# Designing a minibinder against FliW

The target is the flagellar assembly factor FliW, from Spirochaetota.

Target sequence: MNEKTNSFNSARFGKISYSEKQTVFFKDGLLGFENHRNFFVFIQGNDSVFYYLQSLDDPGLVFIISDPRLFVPDYALVVSNQDFEELAIENESDLEHWVIITVPEKLENMTANLQGPVIINKKNRQGKQVISLKDDYTTKYKIIRENQK

Starting binder sequence: MKESARELLERLLFEGFTKSKLKEFFEKLAEELEENNPDYDAFIEESEEGGMSIDLRPKKKEN

Every structure and binding outcome here is computed, and none has been measured.

## The first helix and its neighbors

Is a binder with F to Q at position 14 and F to M at position 17 predicted to bind worse? No, better, so both edits carry forward. Q14, in the first helix, keeps its predecessor's contacts with target F13 and Q44 and adds a hydrogen bond to the backbone of target R12. M17, in the following loop, preserves backbone bonds to target S48 and V49 and packing against F50. The new bond may help, though neither edit is tested alone.

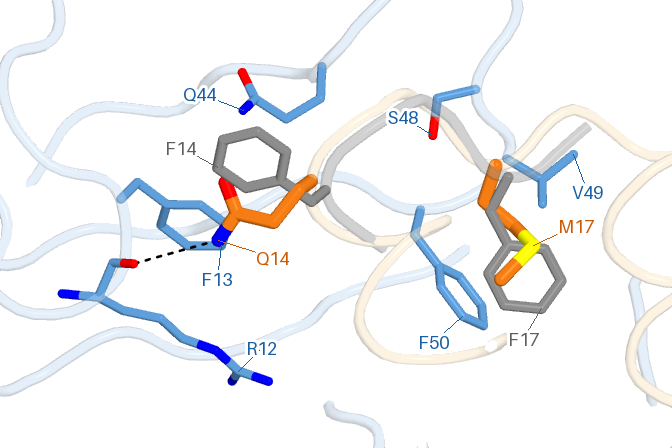
F to M at 17 and F to Q at 14 beside target R12, F13, Q44 and F50, with old side chains gray, new ones orange and target residues blue. Only one of the repeated predictions is pictured each time, with dashes for its possible hydrogen bonds; the text follows the consensus of the predictions, so the two can differ.

Would ordering E to H at position 15 with T to K at position 18 give us a better binder? No, a worse one, by prediction. Position 15 still only grazes the target, and K18 rests on target D47 as threonine does, forming no salt bridge. Elsewhere, binder Q14 loses its bond to target R12 and binder L13 leaves target Y52, suggesting a disturbed helix.

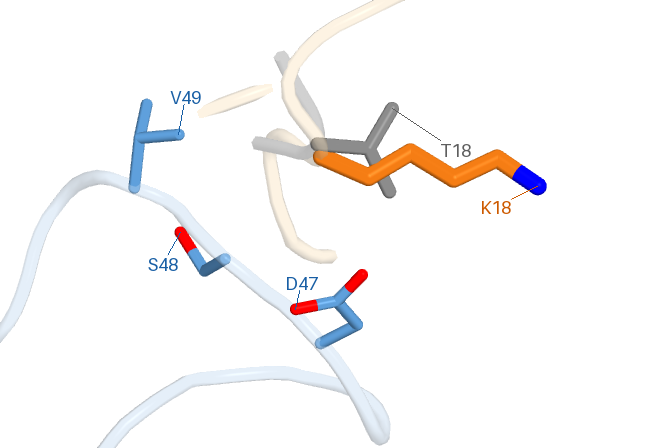
T to K at 18, near target D47, S48 and V49.

With M to R at position 17, I to Q at 54 and L to A at 56, does the binder hold on as well? No, it is predicted to hold far less well. No reliable pose emerges, so the new contacts are unknown. Binder I54 and L56, on the second strand, ordinarily cover target I144, and M17 lies against target F50. Giving up so much hydrophobic packing is a plausible cause.

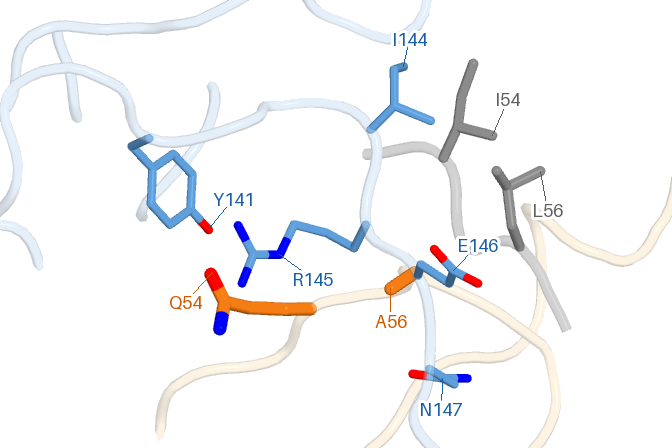
L to A at 56 and I to Q at 54, laid onto the earlier design's pose near target I144 through N147.

Is a variant with G to H at position 16, L to M at 33 and D to E at 55 expected to bind worse? Yes, worse. Loop residue H16 gains a hydrogen bond to target D47, M33 in the second helix reaches target I144 as well as E108, and position 55 shifts from target N147 to R145. These contacts do not explain the decline.

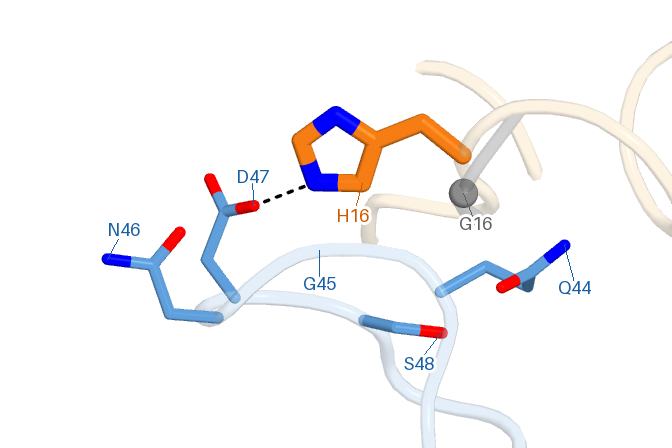
G to H at 16, beside target Q44 through S48.

## The second helix and second strand

Would L to I at position 29 buy us a better binder? No, the prediction is an equivalent one, and we keep leucine. Either side chain packs from the second helix onto target L107 and I144, so this hydrophobic patch seems to accept both shapes, although some backbone bonds along the binder's strand drop out.

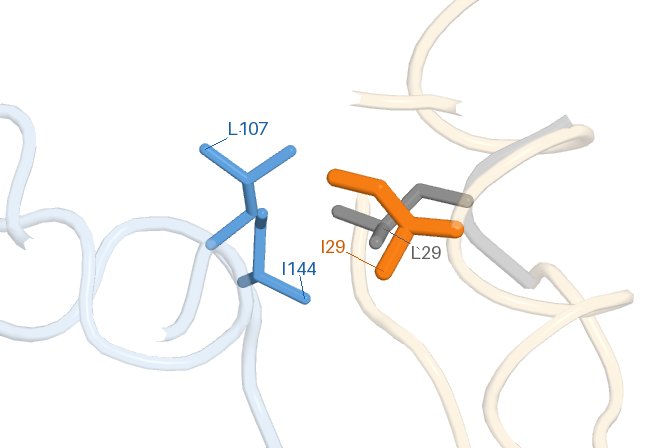
L to I at 29, against target L107 and I144.

Does the binder still hold on with F to Y at position 26, I to V at 54 and P to F at 58? Yes, about as well in the model, and the edits are left behind. Position 26, in the second helix, trades packing on target F71 and I143 for packing on I144 and a hydrogen bond to the I143 backbone. V54 loses steady contact, and F58 remains peripheral. Gains and losses may cancel.

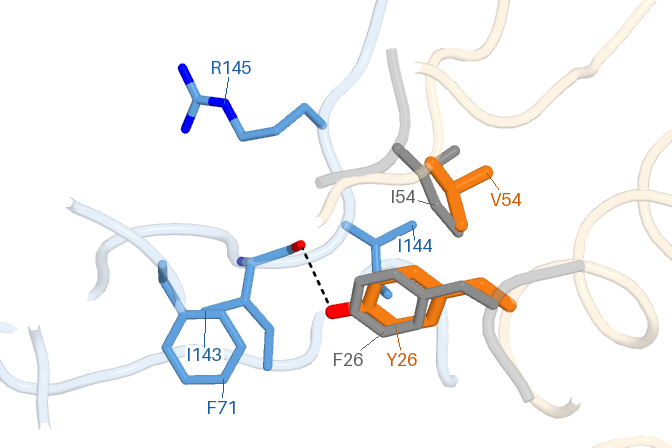
F to Y at 26 and I to V at 54, near target F71, I143, I144 and R145.

Is I to V at position 54, by itself, predicted to weaken binding? No, binding is about equal, and isoleucine stays. This time valine keeps both the packing on target I144 and the backbone bond to R145. Its lost contacts in the previous step therefore probably depend on the accompanying edits.

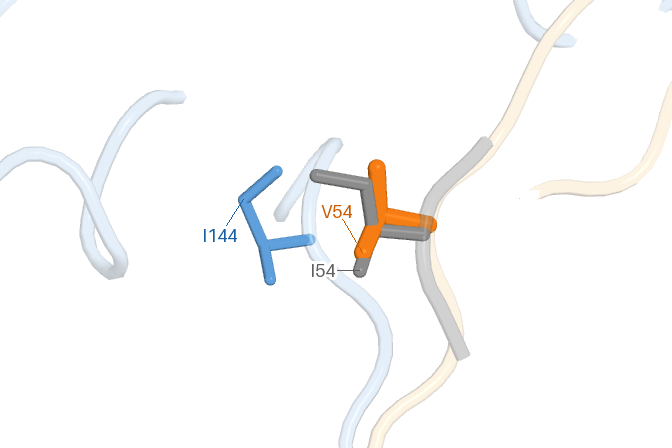
I to V at 54, beside target I144.

Would ordering G to A at position 51 improve on the best design so far? Yes, it gives a better predicted binder, and we adopt it. Glycine in this second strand only brushes the target, whereas alanine packs against target F71 and P73. Its methyl group likely fills a small hydrophobic gap, and may also stiffen the strand.

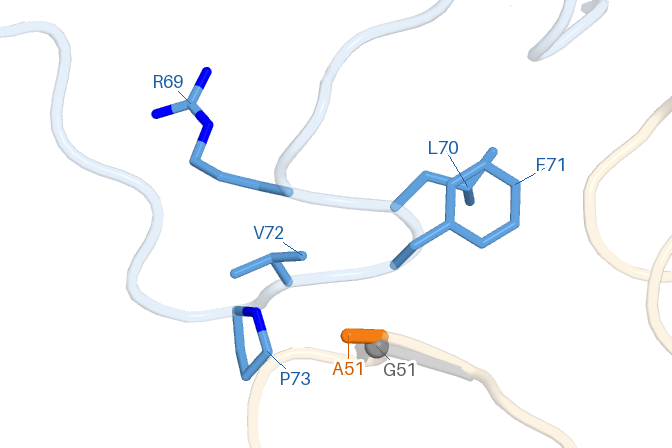
G to A at 51, beside target R69 through P73.

With F to A at position 26, L to M at 29 and L to H at 56, is the hold as good? No, it is computed to be far weaker. A26 no longer reaches target F71 or I143. H56 touches target E146 but gives up I144 and the backbone bonds to R145 and N147. M29 keeps its partners, so suspicion falls on the other two edits.

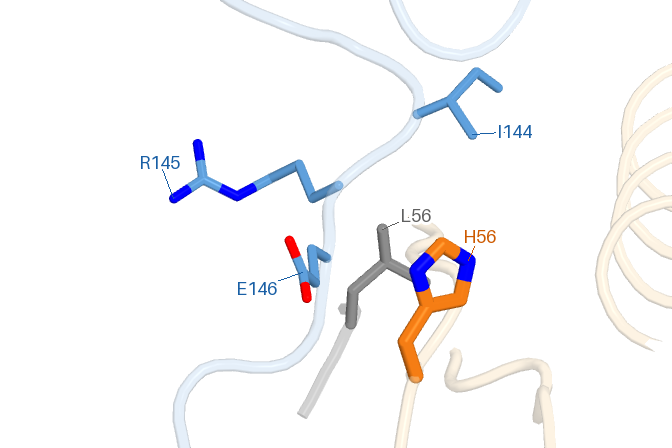
L to H at 56, near target I144, R145 and E146.

## Around both helices

Should we expect worse binding from Q to A at position 14 with F to L at 26? Yes, worse. A14 retains its backbone bond to target Q44 but cannot reach R12 or F13, while L26 loses the packing on target F71 and I143. Both side chains may simply be too small.

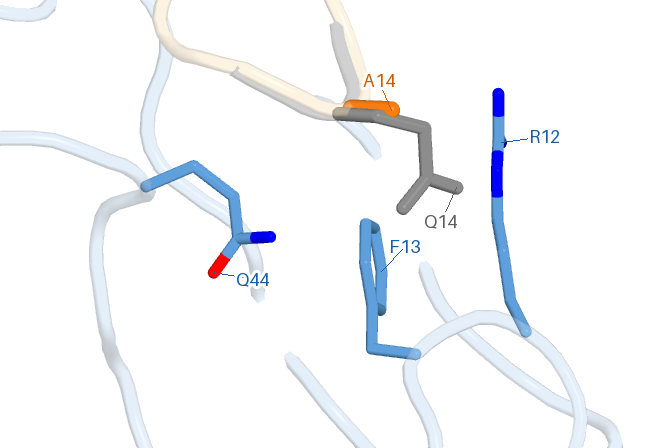
Q to A at 14, near target R12, F13 and Q44.

Would S to K at position 20 give us a better binder? No, an equivalent one is predicted, so serine remains. Neither residue at this spot in the second helix touches the target steadily, which probably leaves the added charge in solvent.

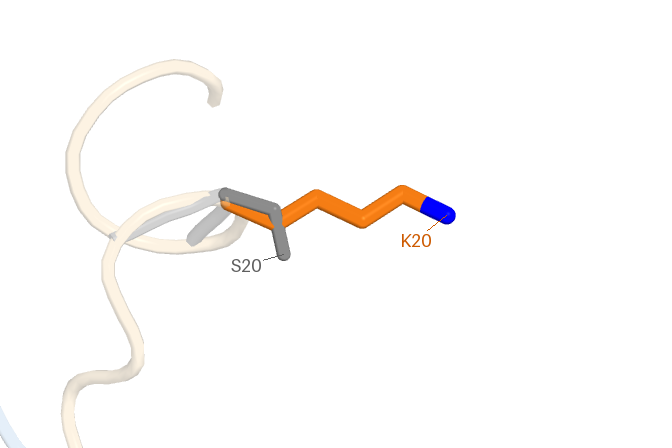
S to K at 20, with no target residue close enough to draw.

Does the binder hold as well with F to I at position 26 and M to F at 52? No, less well, according to the prediction. I26 packs on target I144 instead of F71 and I143, and strand residue 52 loses its backbone bond to target L70. Binder L22 and A51 also lose contacts with target L70 and F71, respectively, suggesting that this whole patch loosens.

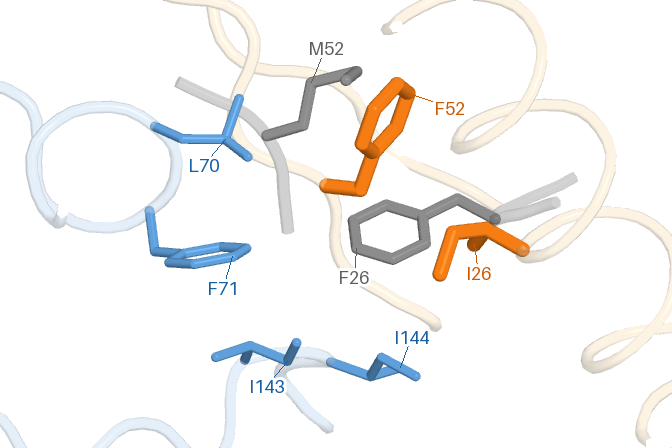
F to I at 26 and M to F at 52, near target L70, F71, I143 and I144.

## The loops and adjoining packing

Is a variant with L to M at position 8, N to Y at 37 and E to K at 49 predicted to bind worse? No, better, and it becomes the best design so far. Position 8 makes no steady contact either way. In the loops, Y37 newly packs against target E108 and hydrogen bonds to it, while K49 stays on target P73 and adds a salt bridge to D74. Both additions suit acidic partners, but their shares cannot be separated.

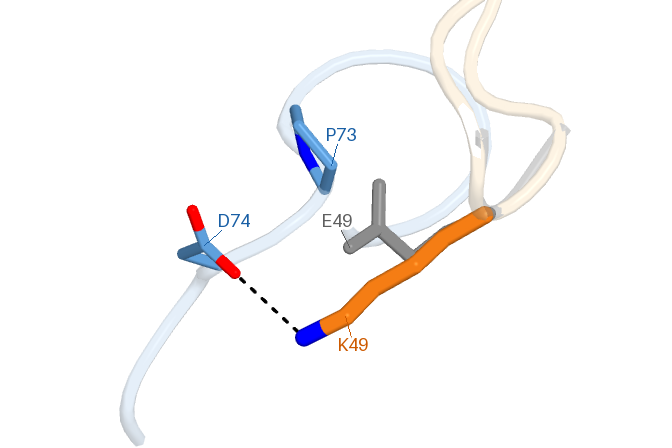
E to K at 49, beside target P73 and D74.

Would ordering L to A at position 33 with L to F at 56 get us a better binder? No, the model gives a far worse one. A33 leaves target E108, and binder Y37 loses its hydrogen bond there, perhaps for lack of support. F56 keeps leucine's contacts and adds target E146, although its bulk could still carry a cost.

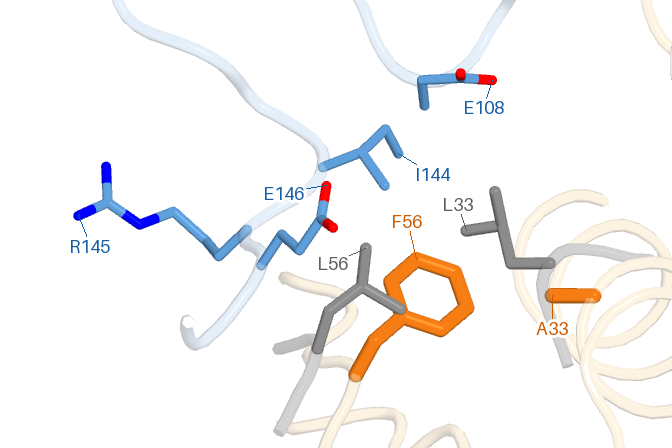
L to F at 56 and L to A at 33, near target E108, I144, R145 and E146.

Does the binder hold on as well with L to F at position 22? Yes, just as well by prediction, and we keep leucine. From the second helix, leucine touches target L70, while the ring also reaches V49, F50 and F71. There appears to be room here, but filling it brings no clear benefit.

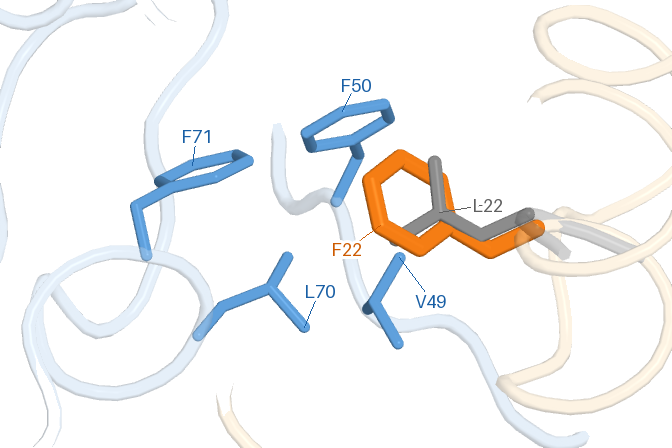
L to F at 22, among target V49, F50, L70 and F71.

Are K to E at position 19 and F to L at 25 expected to weaken binding? Yes, greatly. In the second helix, K19 lies across target V49 and L70, whereas the shorter E19 only skims V49 and the like-charged D47. L25 loses the ring's packing on target L107 and M110. Either loss of hydrophobic cover could be responsible.

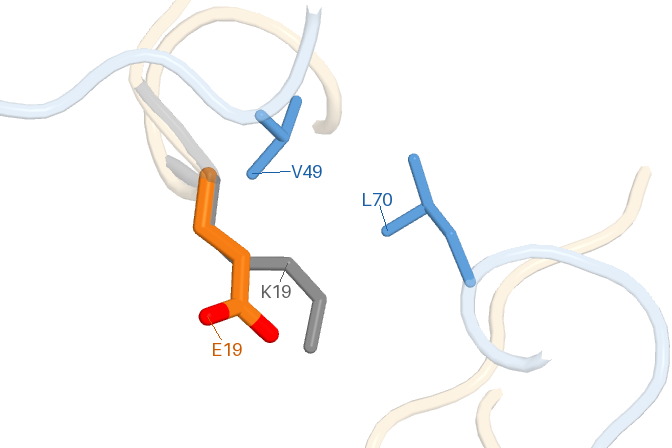
K to E at 19, near target V49 and L70.

Would E to S at position 15, L to Y at 33 and S to D at 47 make a better order? No, the predicted binder is worse. Position 15 remains marginal, Y33 still meets target E108, and binder D47, on the first strand, still meets target P73. Elsewhere, binder Y40 loses a hydrogen bond to target E146, but the contacts leave the cause unclear.

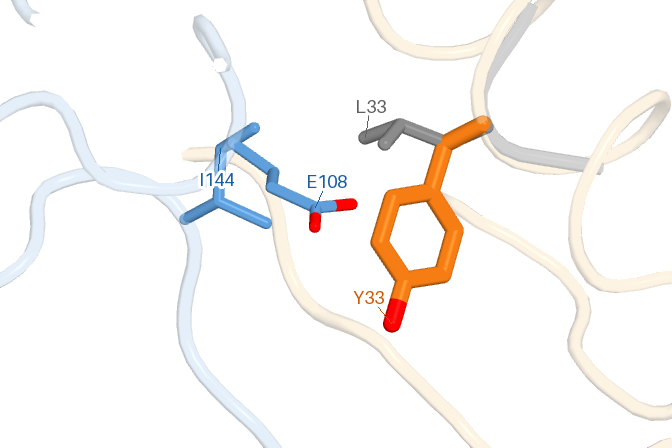
L to Y at 33, near target E108 and I144.

## The strand edge and the region around the first helix

With E to D at position 10, S to L at 53 and D to E at 55, does the binder hold as well? Yes, about as well in the model, so these edits are not kept. The shorter D10 loses the first helix's salt bridge to target R12. L53 goes from slight contact to packing on target F71, I143 and R145, and E55 preserves the hydrogen bond to target N147. New packing may offset the lost bridge.

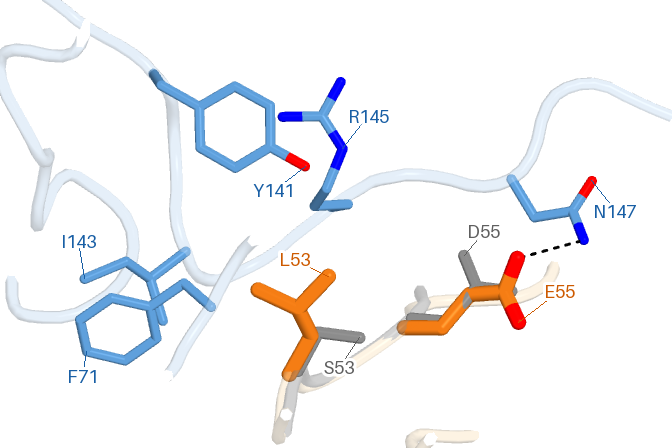
D to E at 55 and S to L at 53, near target F71, I143, R145 and N147.

Is M to Y at position 17 predicted to bind worse? Yes, far worse. Tyrosine keeps the contacts with target S48, V49 and F50, yet binder L13 leaves target F50, binder Q14 loses its bond to target R12, and binder K19 leaves target V49. The bulky ring probably displaces its neighbors where flexible methionine fits.

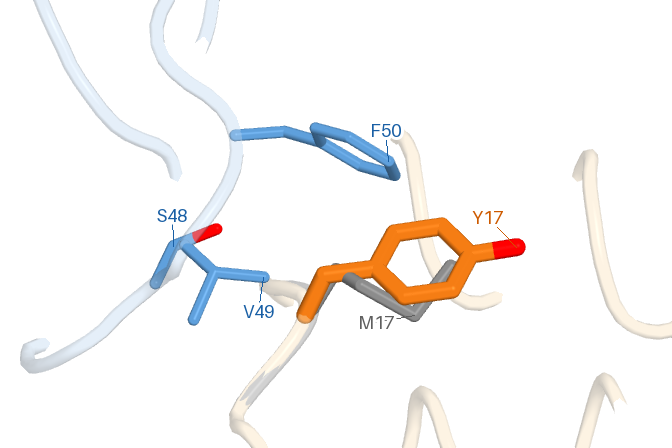
M to Y at 17, beside target S48, V49 and F50.

## What FliW wants from a binder

The best design overall comes from the thirteenth step and combines M8, Q14, M17, Y37, K49 and A51. It has a confidently modelled interface and is predicted to bind far better than the start.

Final binder sequence: MKESAREMLERLLQEGMTKSKLKEFFEKLAEELEENYPDYDAFIEESEKGAMSIDLRPKKKEN

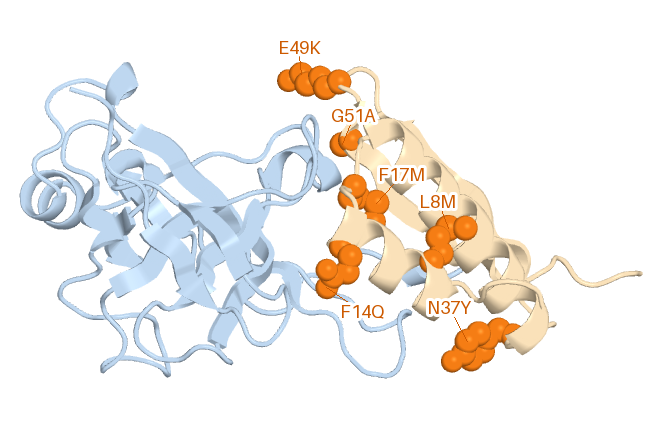
The final complex, with the target pale blue, the binder pale orange and side chains that differ from the start as orange spheres.

The predictions favor a hydrophobic center: binder L13 and flexible M17 on target F50, F25 on target L107 and M110, an aromatic residue at 26 near target F71, and small A51 against target F71 and P73. Binder positions 29, 54 and 56 cover target I144 with aliphatic side chains, while the strand bonds to the backbone of target R145 and N147.

Around that center, they favor binder R6 bonding to the backbone of target P104 and E105, E10 and Q14 at target R12, K19 across target V49 and L70, L33 and Y37 at target E108, and K49 beside target D74. Binder positions 20 and 22 tolerate the changes tried.

The predictions argue against tyrosine at 17 and, on evidence from combined edits only, against shrinking 25 or 26, placing an acid at 19, or replacing the leucines at 33 and 56.